# A nanobody against a DUF86 domain-containing protein

Target, a DUF86 domain-containing protein from Candidatus Berkelbacteria: MKKNDVIFLEDIIEAVEKIEKFCRGFNSRKFYNNDLIQSAVIRQFEILGEAINHLSSEIKEKHSGINWARAVSFRNILIHGYKEIDYQIVWKTVKTDLPTLKSQVKQILTK

Starting nanobody, numbered sequentially along the chain: QVQLVESGGGSVQAGGSLRLSCVASGDTDDIAGFGWFRQAPGKEREGVAALTVVLLNTYYADSVKGRFTVSLDNAKNTVYLQMNSLKPEDTALYYCAAILPGYGNVRYEEDYNYWGQGTQVTVSA

All structures and binding effects described here were computed, and none was tested experimentally.

## Leucine 56 to valine, tyrosine 103 to phenylalanine

The starting nanobody was the first template. Its Leu56, in CDR2, rested against target Arg70, while Tyr103, in CDR3, lay on target Val94, Lys95 and Pro99 and shared a backbone hydrogen bond with Lys95. Computed binding was essentially unchanged, and the template stayed. Val56 still met Arg70, and Phe103 traded Pro99 for target Glu20, so the tyrosine hydroxyl seemed dispensable.

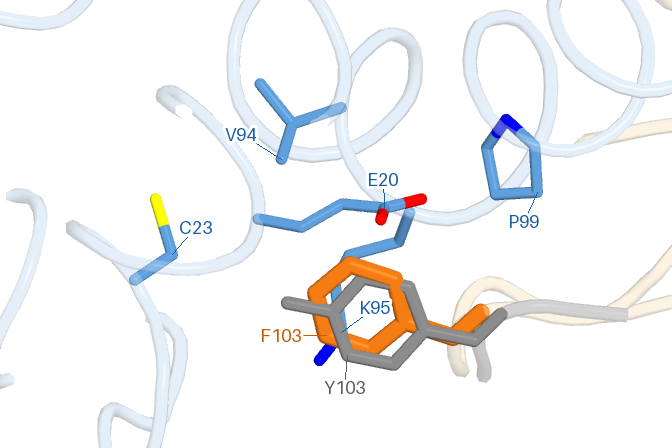
Tyrosine 103 to phenylalanine with target Glu20, Val94, Lys95 and Pro99, the old side chain in gray, the new in orange and the target in blue. In every panel, a dashed line is a polar contact in that particular model; the description keeps to bonds found in a majority of the models.

## Asparagine 57 to aspartate, glycine 102 to tyrosine

Asn57 of CDR2 touched target Ile66 and hydrogen-bonded to Gln104 and the Asn67 backbone. Gly102 of CDR3 only grazed target Lys95 and Thr96. The mutant came out level in the prediction and was set aside. Asp57 lost the bond to Gln104, and Tyr102 found little to touch.

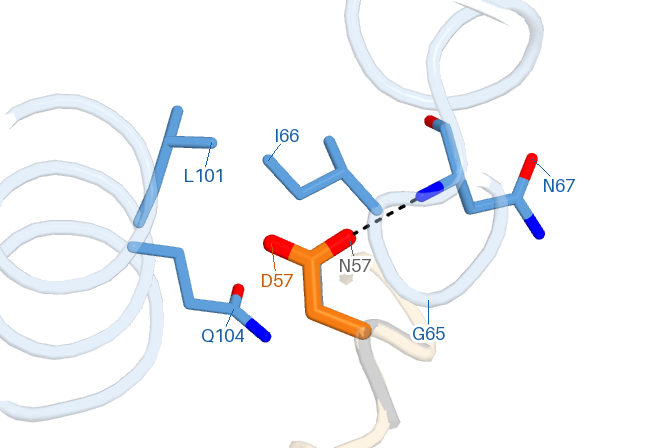
Asparagine 57 to aspartate with target Gly65, Ile66, Asn67 and Gln104.

## Tyrosine 103 to glycine

This mutation removed the ring lying on target Val94, Lys95 and Pro99. The mutant was a better predicted binder and became the template. Gly103 had no persistent contact, so contacts did not explain the gain. Glycine may have let the loop adopt a less strained shape.

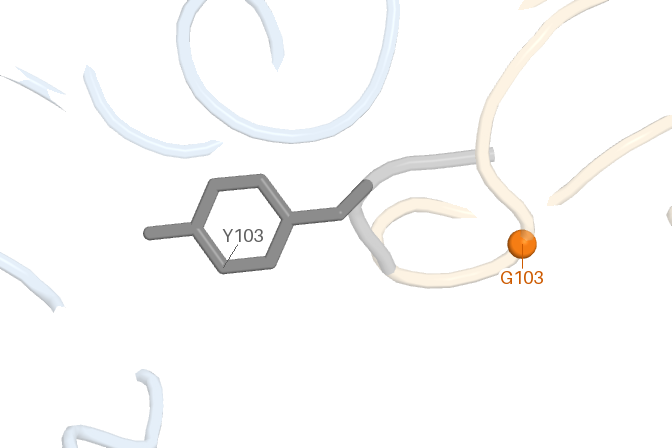
Tyrosine 103 to glycine, with the two binders superimposed.

## Valine 54 to lysine, leucine 56 to aspartate, tyrosine 59 to methionine

In CDR2, Val54 nestled against target Phe74, Ile89 and Lys92, its backbone bonded to Arg70 and Asp97. Leu56 met Arg70, and Tyr59 had no lasting contact. Computed binding fell steeply, and the template was kept. No reliable pose emerged. A charged lysine in valine's largely nonpolar site was a plausible cause, though not an isolated one.

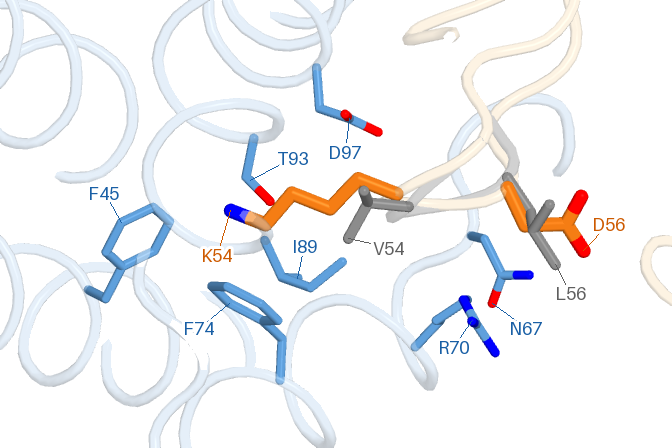
Valine 54 to lysine and leucine 56 to aspartate, overlaid with target Arg70, Phe74, Ile89 and Asp97.

## Alanine 32 to valine, glycine 104 to asparagine

Ala32 of CDR1 sat against target Lys92 and Thr96, and Gly104 of CDR3 skimmed Lys95, Thr96 and Thr100. The result was a large predicted loss, and both mutations were dropped. The model could not place the mutant with confidence. Branching at position 32 or a side chain at 104 may have crowded this close approach.

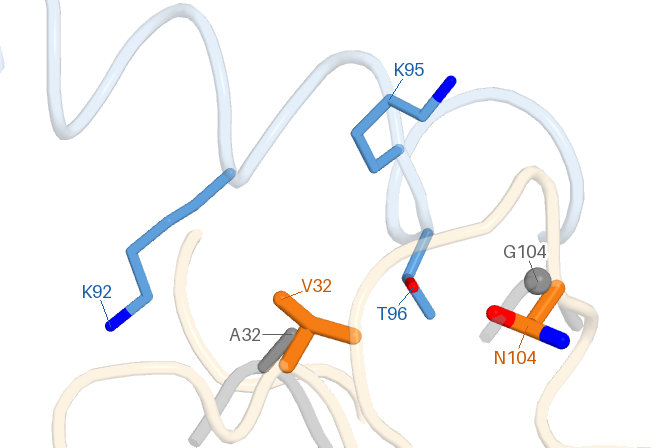
Alanine 32 to valine and glycine 104 to asparagine with target Lys92, Lys95 and Thr96.

## Threonine 52 to isoleucine, valine 53 to threonine

Thr52 of CDR2 hydrogen-bonded to target Asp97 and touched Thr100, while Val53 brushed Lys92 and Asp97. This mutant came out far behind in the prediction and was discarded. Its binding geometry was uncertain. Isoleucine has no hydroxyl to offer the Asp97 carboxylate, which may have mattered, although Thr53 could also have disturbed the loop.

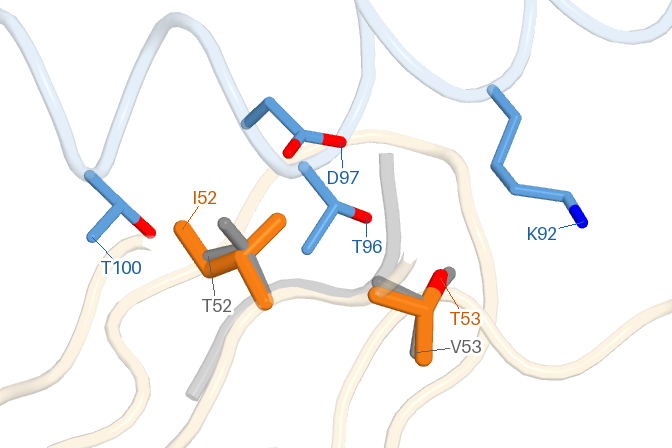
Threonine 52 to isoleucine and valine 53 to threonine, overlaid with target Lys92, Thr96, Asp97 and Thr100.

## Isoleucine 31 to valine, leucine 56 to glutamine

Ile31 of CDR1 bonded to target Lys92 through its backbone, and Leu56 leaned on Arg70. Predicted binding held steady, so the template remained. Both contacts survived, probably because a backbone bond needs no particular side chain and glutamine can also lie along an arginine.

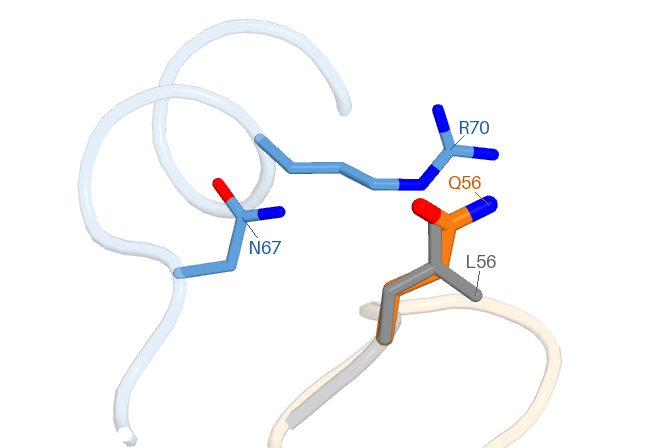
Leucine 56 to glutamine with target Asn67 and Arg70.

## Valine 54 to phenylalanine, leucine 56 to threonine

Val54 occupied the site lined by target Phe74, Ile89 and Lys92, with Leu56 nearby on Arg70. The mutant was a much poorer predicted binder and was not retained. It had no dependable pose. Since position 56 had tolerated other residues, the likelier cause was a ring too large for valine's site.

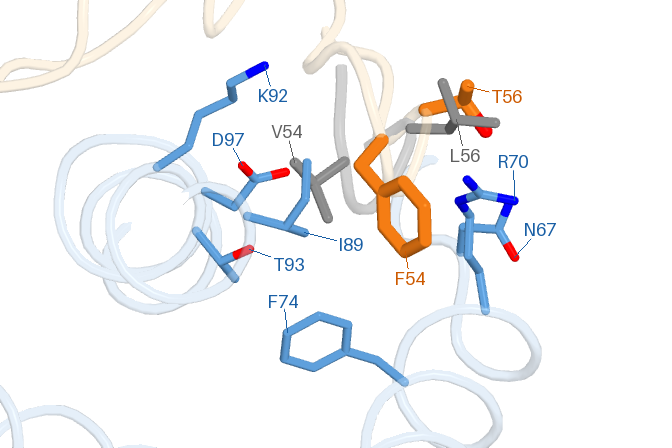
Valine 54 to phenylalanine and leucine 56 to threonine, overlaid with target Arg70, Phe74, Ile89 and Lys92.

## Alanine 32 to leucine, arginine 107 to histidine

Ala32 touched target Lys92 and Thr96, and Arg107 of CDR3 hydrogen-bonded to target Ser103. Computed binding went up, and both mutations entered the template. Leu32 kept alanine's partners, while His107 settled against target Thr100 and Gln104. Binder Gly104 gained backbone bonds to target Lys95 and Thr96, although Ile31 lost its bond to Lys92. CDR3 may have seated more closely, but neither mutation could be credited alone.

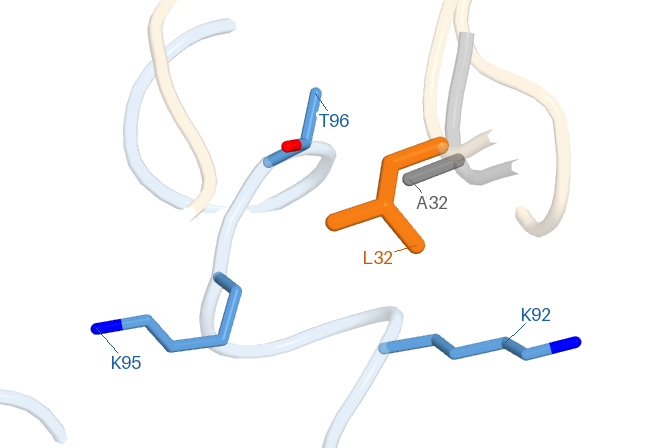
Alanine 32 to leucine with target Lys92, Lys95 and Thr96.

## Asparagine 105 to aspartate, aspartate 111 to asparagine

In CDR3, Asn105 lay on target Pro99 and bonded to its backbone and to Ser103, while Asp111 made no stable contact. The pair gave a predicted gain and was carried forward. Asp105 kept the Pro99 contact and Ser103 bond but lost the bond to the backbone, and Asn111 remained unengaged. A carboxylate may accept serine's hydrogen bond more strongly, but the contacts alone did not account for the gain.

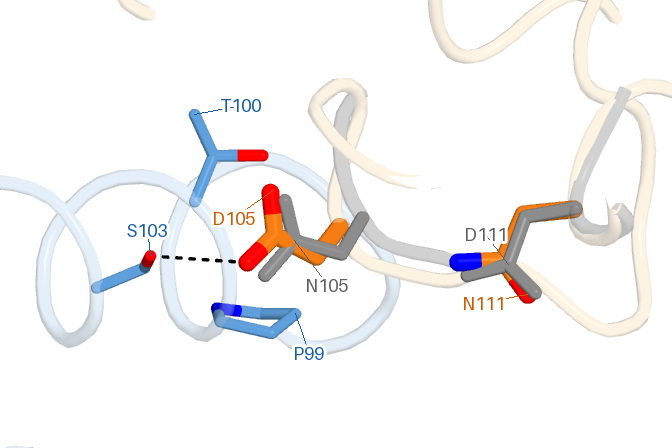
Asparagine 105 to aspartate and aspartate 111 to asparagine with target Pro99, Thr100 and Ser103.

## Leucine 56 to glycine

This mutation deleted the side chain resting on target Arg70. The prediction hardly moved, and the template kept leucine. Gly56 only grazed target Gly65, Asn67 and Asp97, suggesting that leucine's contact had contributed little.

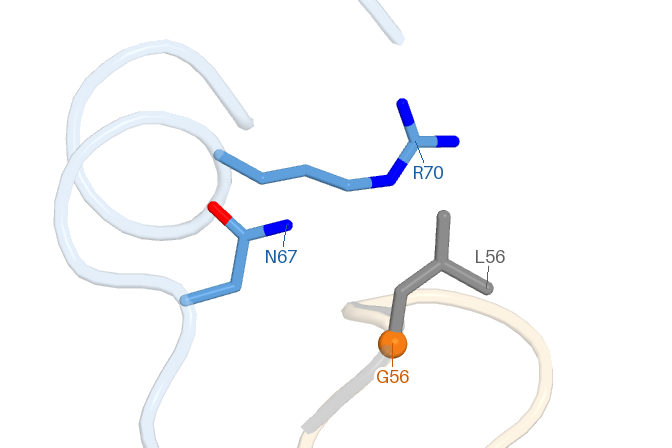
Leucine 56 to glycine with target Asn67 and Arg70.

## Leucine 32 to asparagine, glycine 104 to arginine, aspartate 105 to histidine

Leu32 touched target Lys92 and Thr96, Gly104 made backbone bonds to Lys95 and Thr96, and Asp105 engaged Pro99 and Ser103. Computed binding went down sharply, leaving the template in place. Asn32 added a hydrogen bond to Thr96, but Arg104 lost its own, His105 lost Ser103, and binder His107 left target Gln104. The loosening of CDR3 probably outweighed the new contacts.

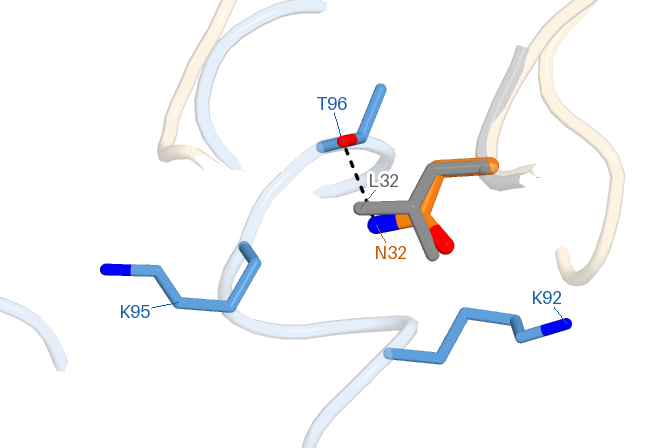
Leucine 32 to asparagine with target Lys92, Lys95 and Thr96.

## Valine 54 to threonine, leucine 56 to isoleucine, aspartate 105 to asparagine

Val54 lay against target Phe74 and Ile89, Leu56 against Arg70, and Asp105 beside Pro99 and Ser103. A large predicted loss followed, and the mutant was set aside. Thr54 hydrogen-bonded to target Asp97 but left Phe74 and Ile89. Ile56 reached Phe74, while binder Leu55 lost both Phe74 and Thr93. Asn105 kept the Ser103 bond. A polar residue at 54 may have pulled CDR2 out of its nonpolar seat, though the other mutations could have contributed.

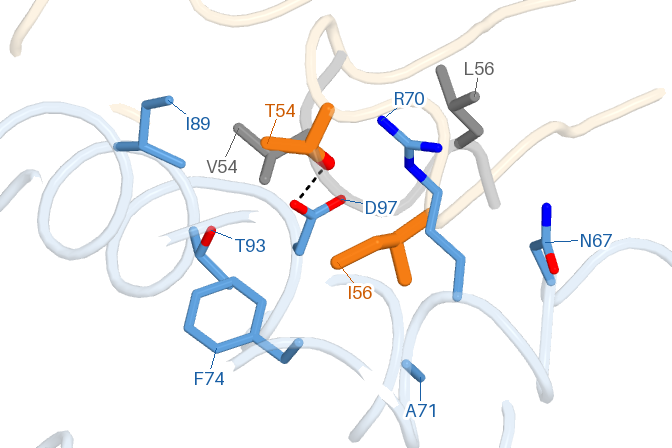
Valine 54 to threonine and leucine 56 to isoleucine with target Arg70, Phe74, Ile89 and Asp97.

## Leucine 55 to arginine, leucine 56 to serine, valine 106 to tryptophan

Leu55 of CDR2 fitted against target Phe74, Thr93 and Asp97, and Leu56 met Arg70. Val106 of CDR3 touched target Thr100 and bonded to it through its backbone. The mutant fell far behind in the prediction, and the template stood. No convincing complex was modeled. Either arginine or tryptophan could have overfilled a site suited to a smaller aliphatic residue.

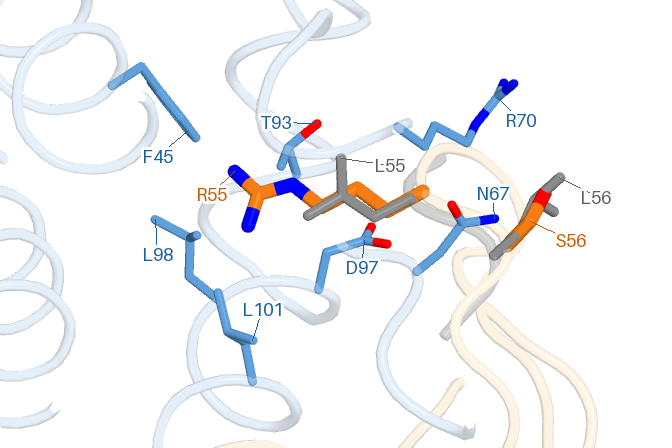
Leucine 55 to arginine and leucine 56 to serine, overlaid with target Arg70, Thr93 and Asp97.

## Glycine 103 to phenylalanine, aspartate 105 to asparagine, histidine 107 to proline

Gly103 skimmed target Lys95 and Thr96, Asp105 engaged Pro99 and Ser103, and His107 touched Gln104. This was a far poorer predicted binder, and none of the mutations was kept. Its pose was unresolved. Phe103 and Asn105 had both been accommodated earlier, so proline's rigid backbone was a suspect, along with the undoing of earlier gains.

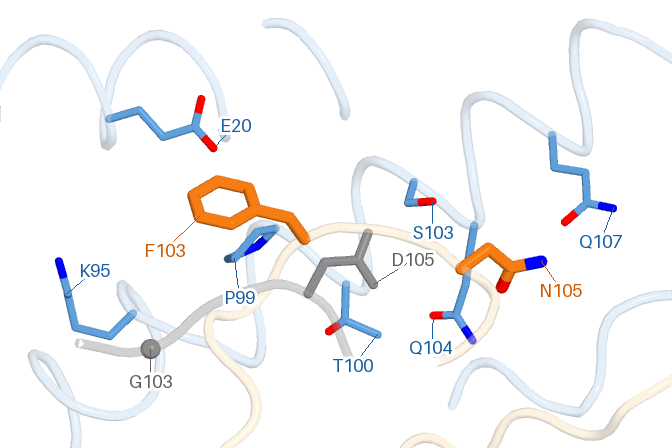
Glycine 103 to phenylalanine and aspartate 105 to asparagine, overlaid with target Lys95, Pro99 and Ser103.

## Leucine 55 to isoleucine, glycine 102 to tryptophan, valine 106 to threonine

Leu55 contacted target Phe74, Thr93 and Asp97, Gly102 brushed Lys95, and Val106 rested on Thr100. Computed binding dropped heavily, and the template was unchanged. Ile55 exchanged Phe74 for target Ala71, and binder His107 lost target Gln104. New hydrogen bonds, including Trp102's backbone to Lys95 and Thr106 to Thr100, apparently could not make up for poorer nonpolar fit.

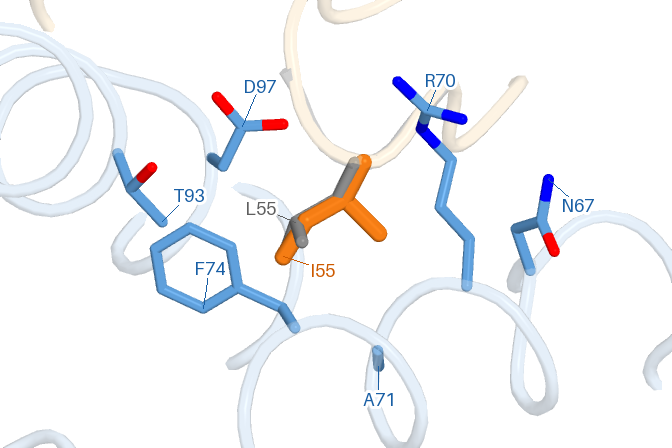
Leucine 55 to isoleucine with target Ala71, Phe74, Thr93 and Asp97.

## Aspartate 29 to phenylalanine, phenylalanine 34 to methionine, proline 101 to glycine

Asp29 of CDR1 made a backbone bond to target Lys92. Neither Phe34 of CDR1 nor Pro101 of CDR3 held a steady contact. The mutant came out ahead in the prediction and became the template. Phe29 kept the bond and laid its ring against target Gln88 and Lys92. Met34 remained unengaged and Gly101 grazed Lys95, while binder Ile31, Gly102 and His107 gained bonds to target Lys92, Lys95 and Ser103, respectively. Added surface contact and a more pliable CDR3 may both have helped.

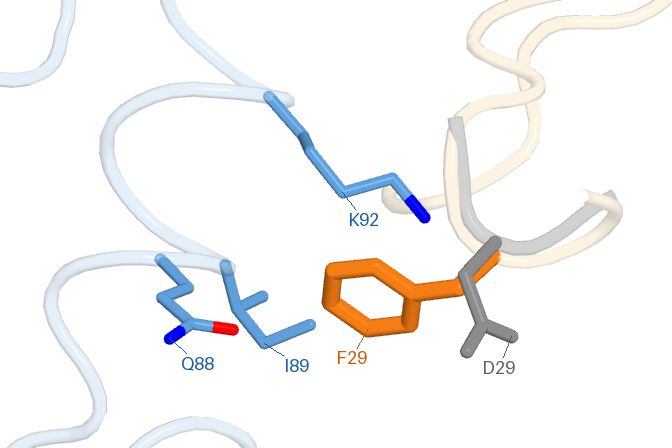
Aspartate 29 to phenylalanine with target Gln88, Ile89 and Lys92.

## Leucine 32 to alanine

Leu32 lay against target Lys92 and Thr96. Restoring alanine made no appreciable difference to computed binding, and leucine stayed. Ala32 reached the same partners, although some contacts shifted elsewhere. This suggested that His107 had supplied the earlier joint gain, though the template had changed since then.

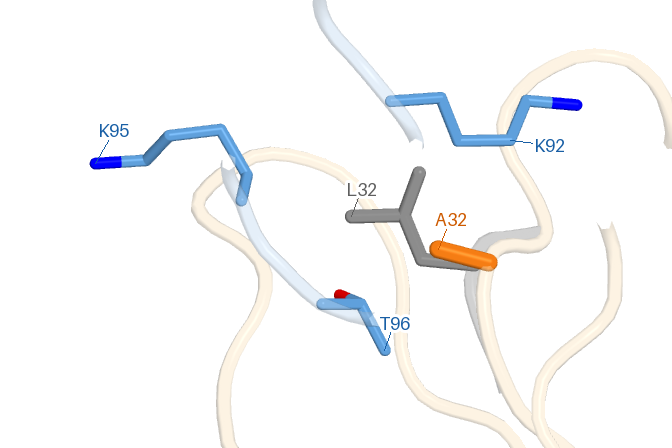
Leucine 32 to alanine with target Lys92, Lys95 and Thr96.

## What the predictions favor

The best design was a far better predicted binder than the start and had a confidently modeled interface. It carried Phe29, Leu32, Met34, Gly101, Gly103, Asp105, His107 and Asn111.

Its sequence: QVQLVESGGGSVQAGGSLRLSCVASGDTFDILGMGWFRQAPGKEREGVAALTVVLLNTYYADSVKGRFTVSLDNAKNTVYLQMNSLKPEDTALYYCAAILGGGGDVHYEENYNYWGQGTQVTVSA

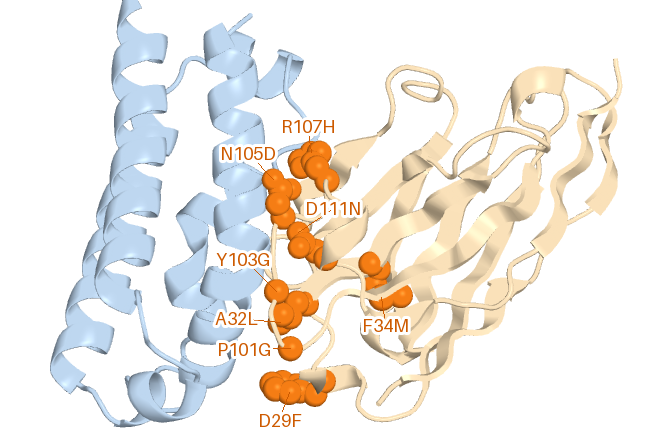
The final complex, with the target in pale blue, the binder in pale orange and side chains differing from the start as orange spheres.

The predictions favored an intact CDR2 core: the Thr52 hydroxyl on target Asp97, and aliphatic Val54 and Leu55 against target Phe74, Ile89 and Thr93. Every mutant that altered these positions suffered a large predicted loss, although each carried other mutations. Binder Asn57 and Thr58 added hydrogen bonds along target Gly65, Asn67 and Gln104, while position 56 was permissive.

In CDR3, the models favored glycine at 103, where it helped on its own, and in combination at 101 and 104, near target Lys95 and Thr96. Binder Asp105, Val106 and His107 suited the target surface from Pro99 to Gln104. In CDR1, an aromatic residue at 29 fitted against target Gln88 and Lys92, and either alanine or leucine served at 32.

The changes to avoid, on these predictions, were charge, polarity or bulk at binder position 54, replacement of Leu55 or Val106, loss of the Thr52 hydroxyl, a side chain at 104 and proline at 107. Extra hydrogen bonds did not rescue mutants that lost their nonpolar fit.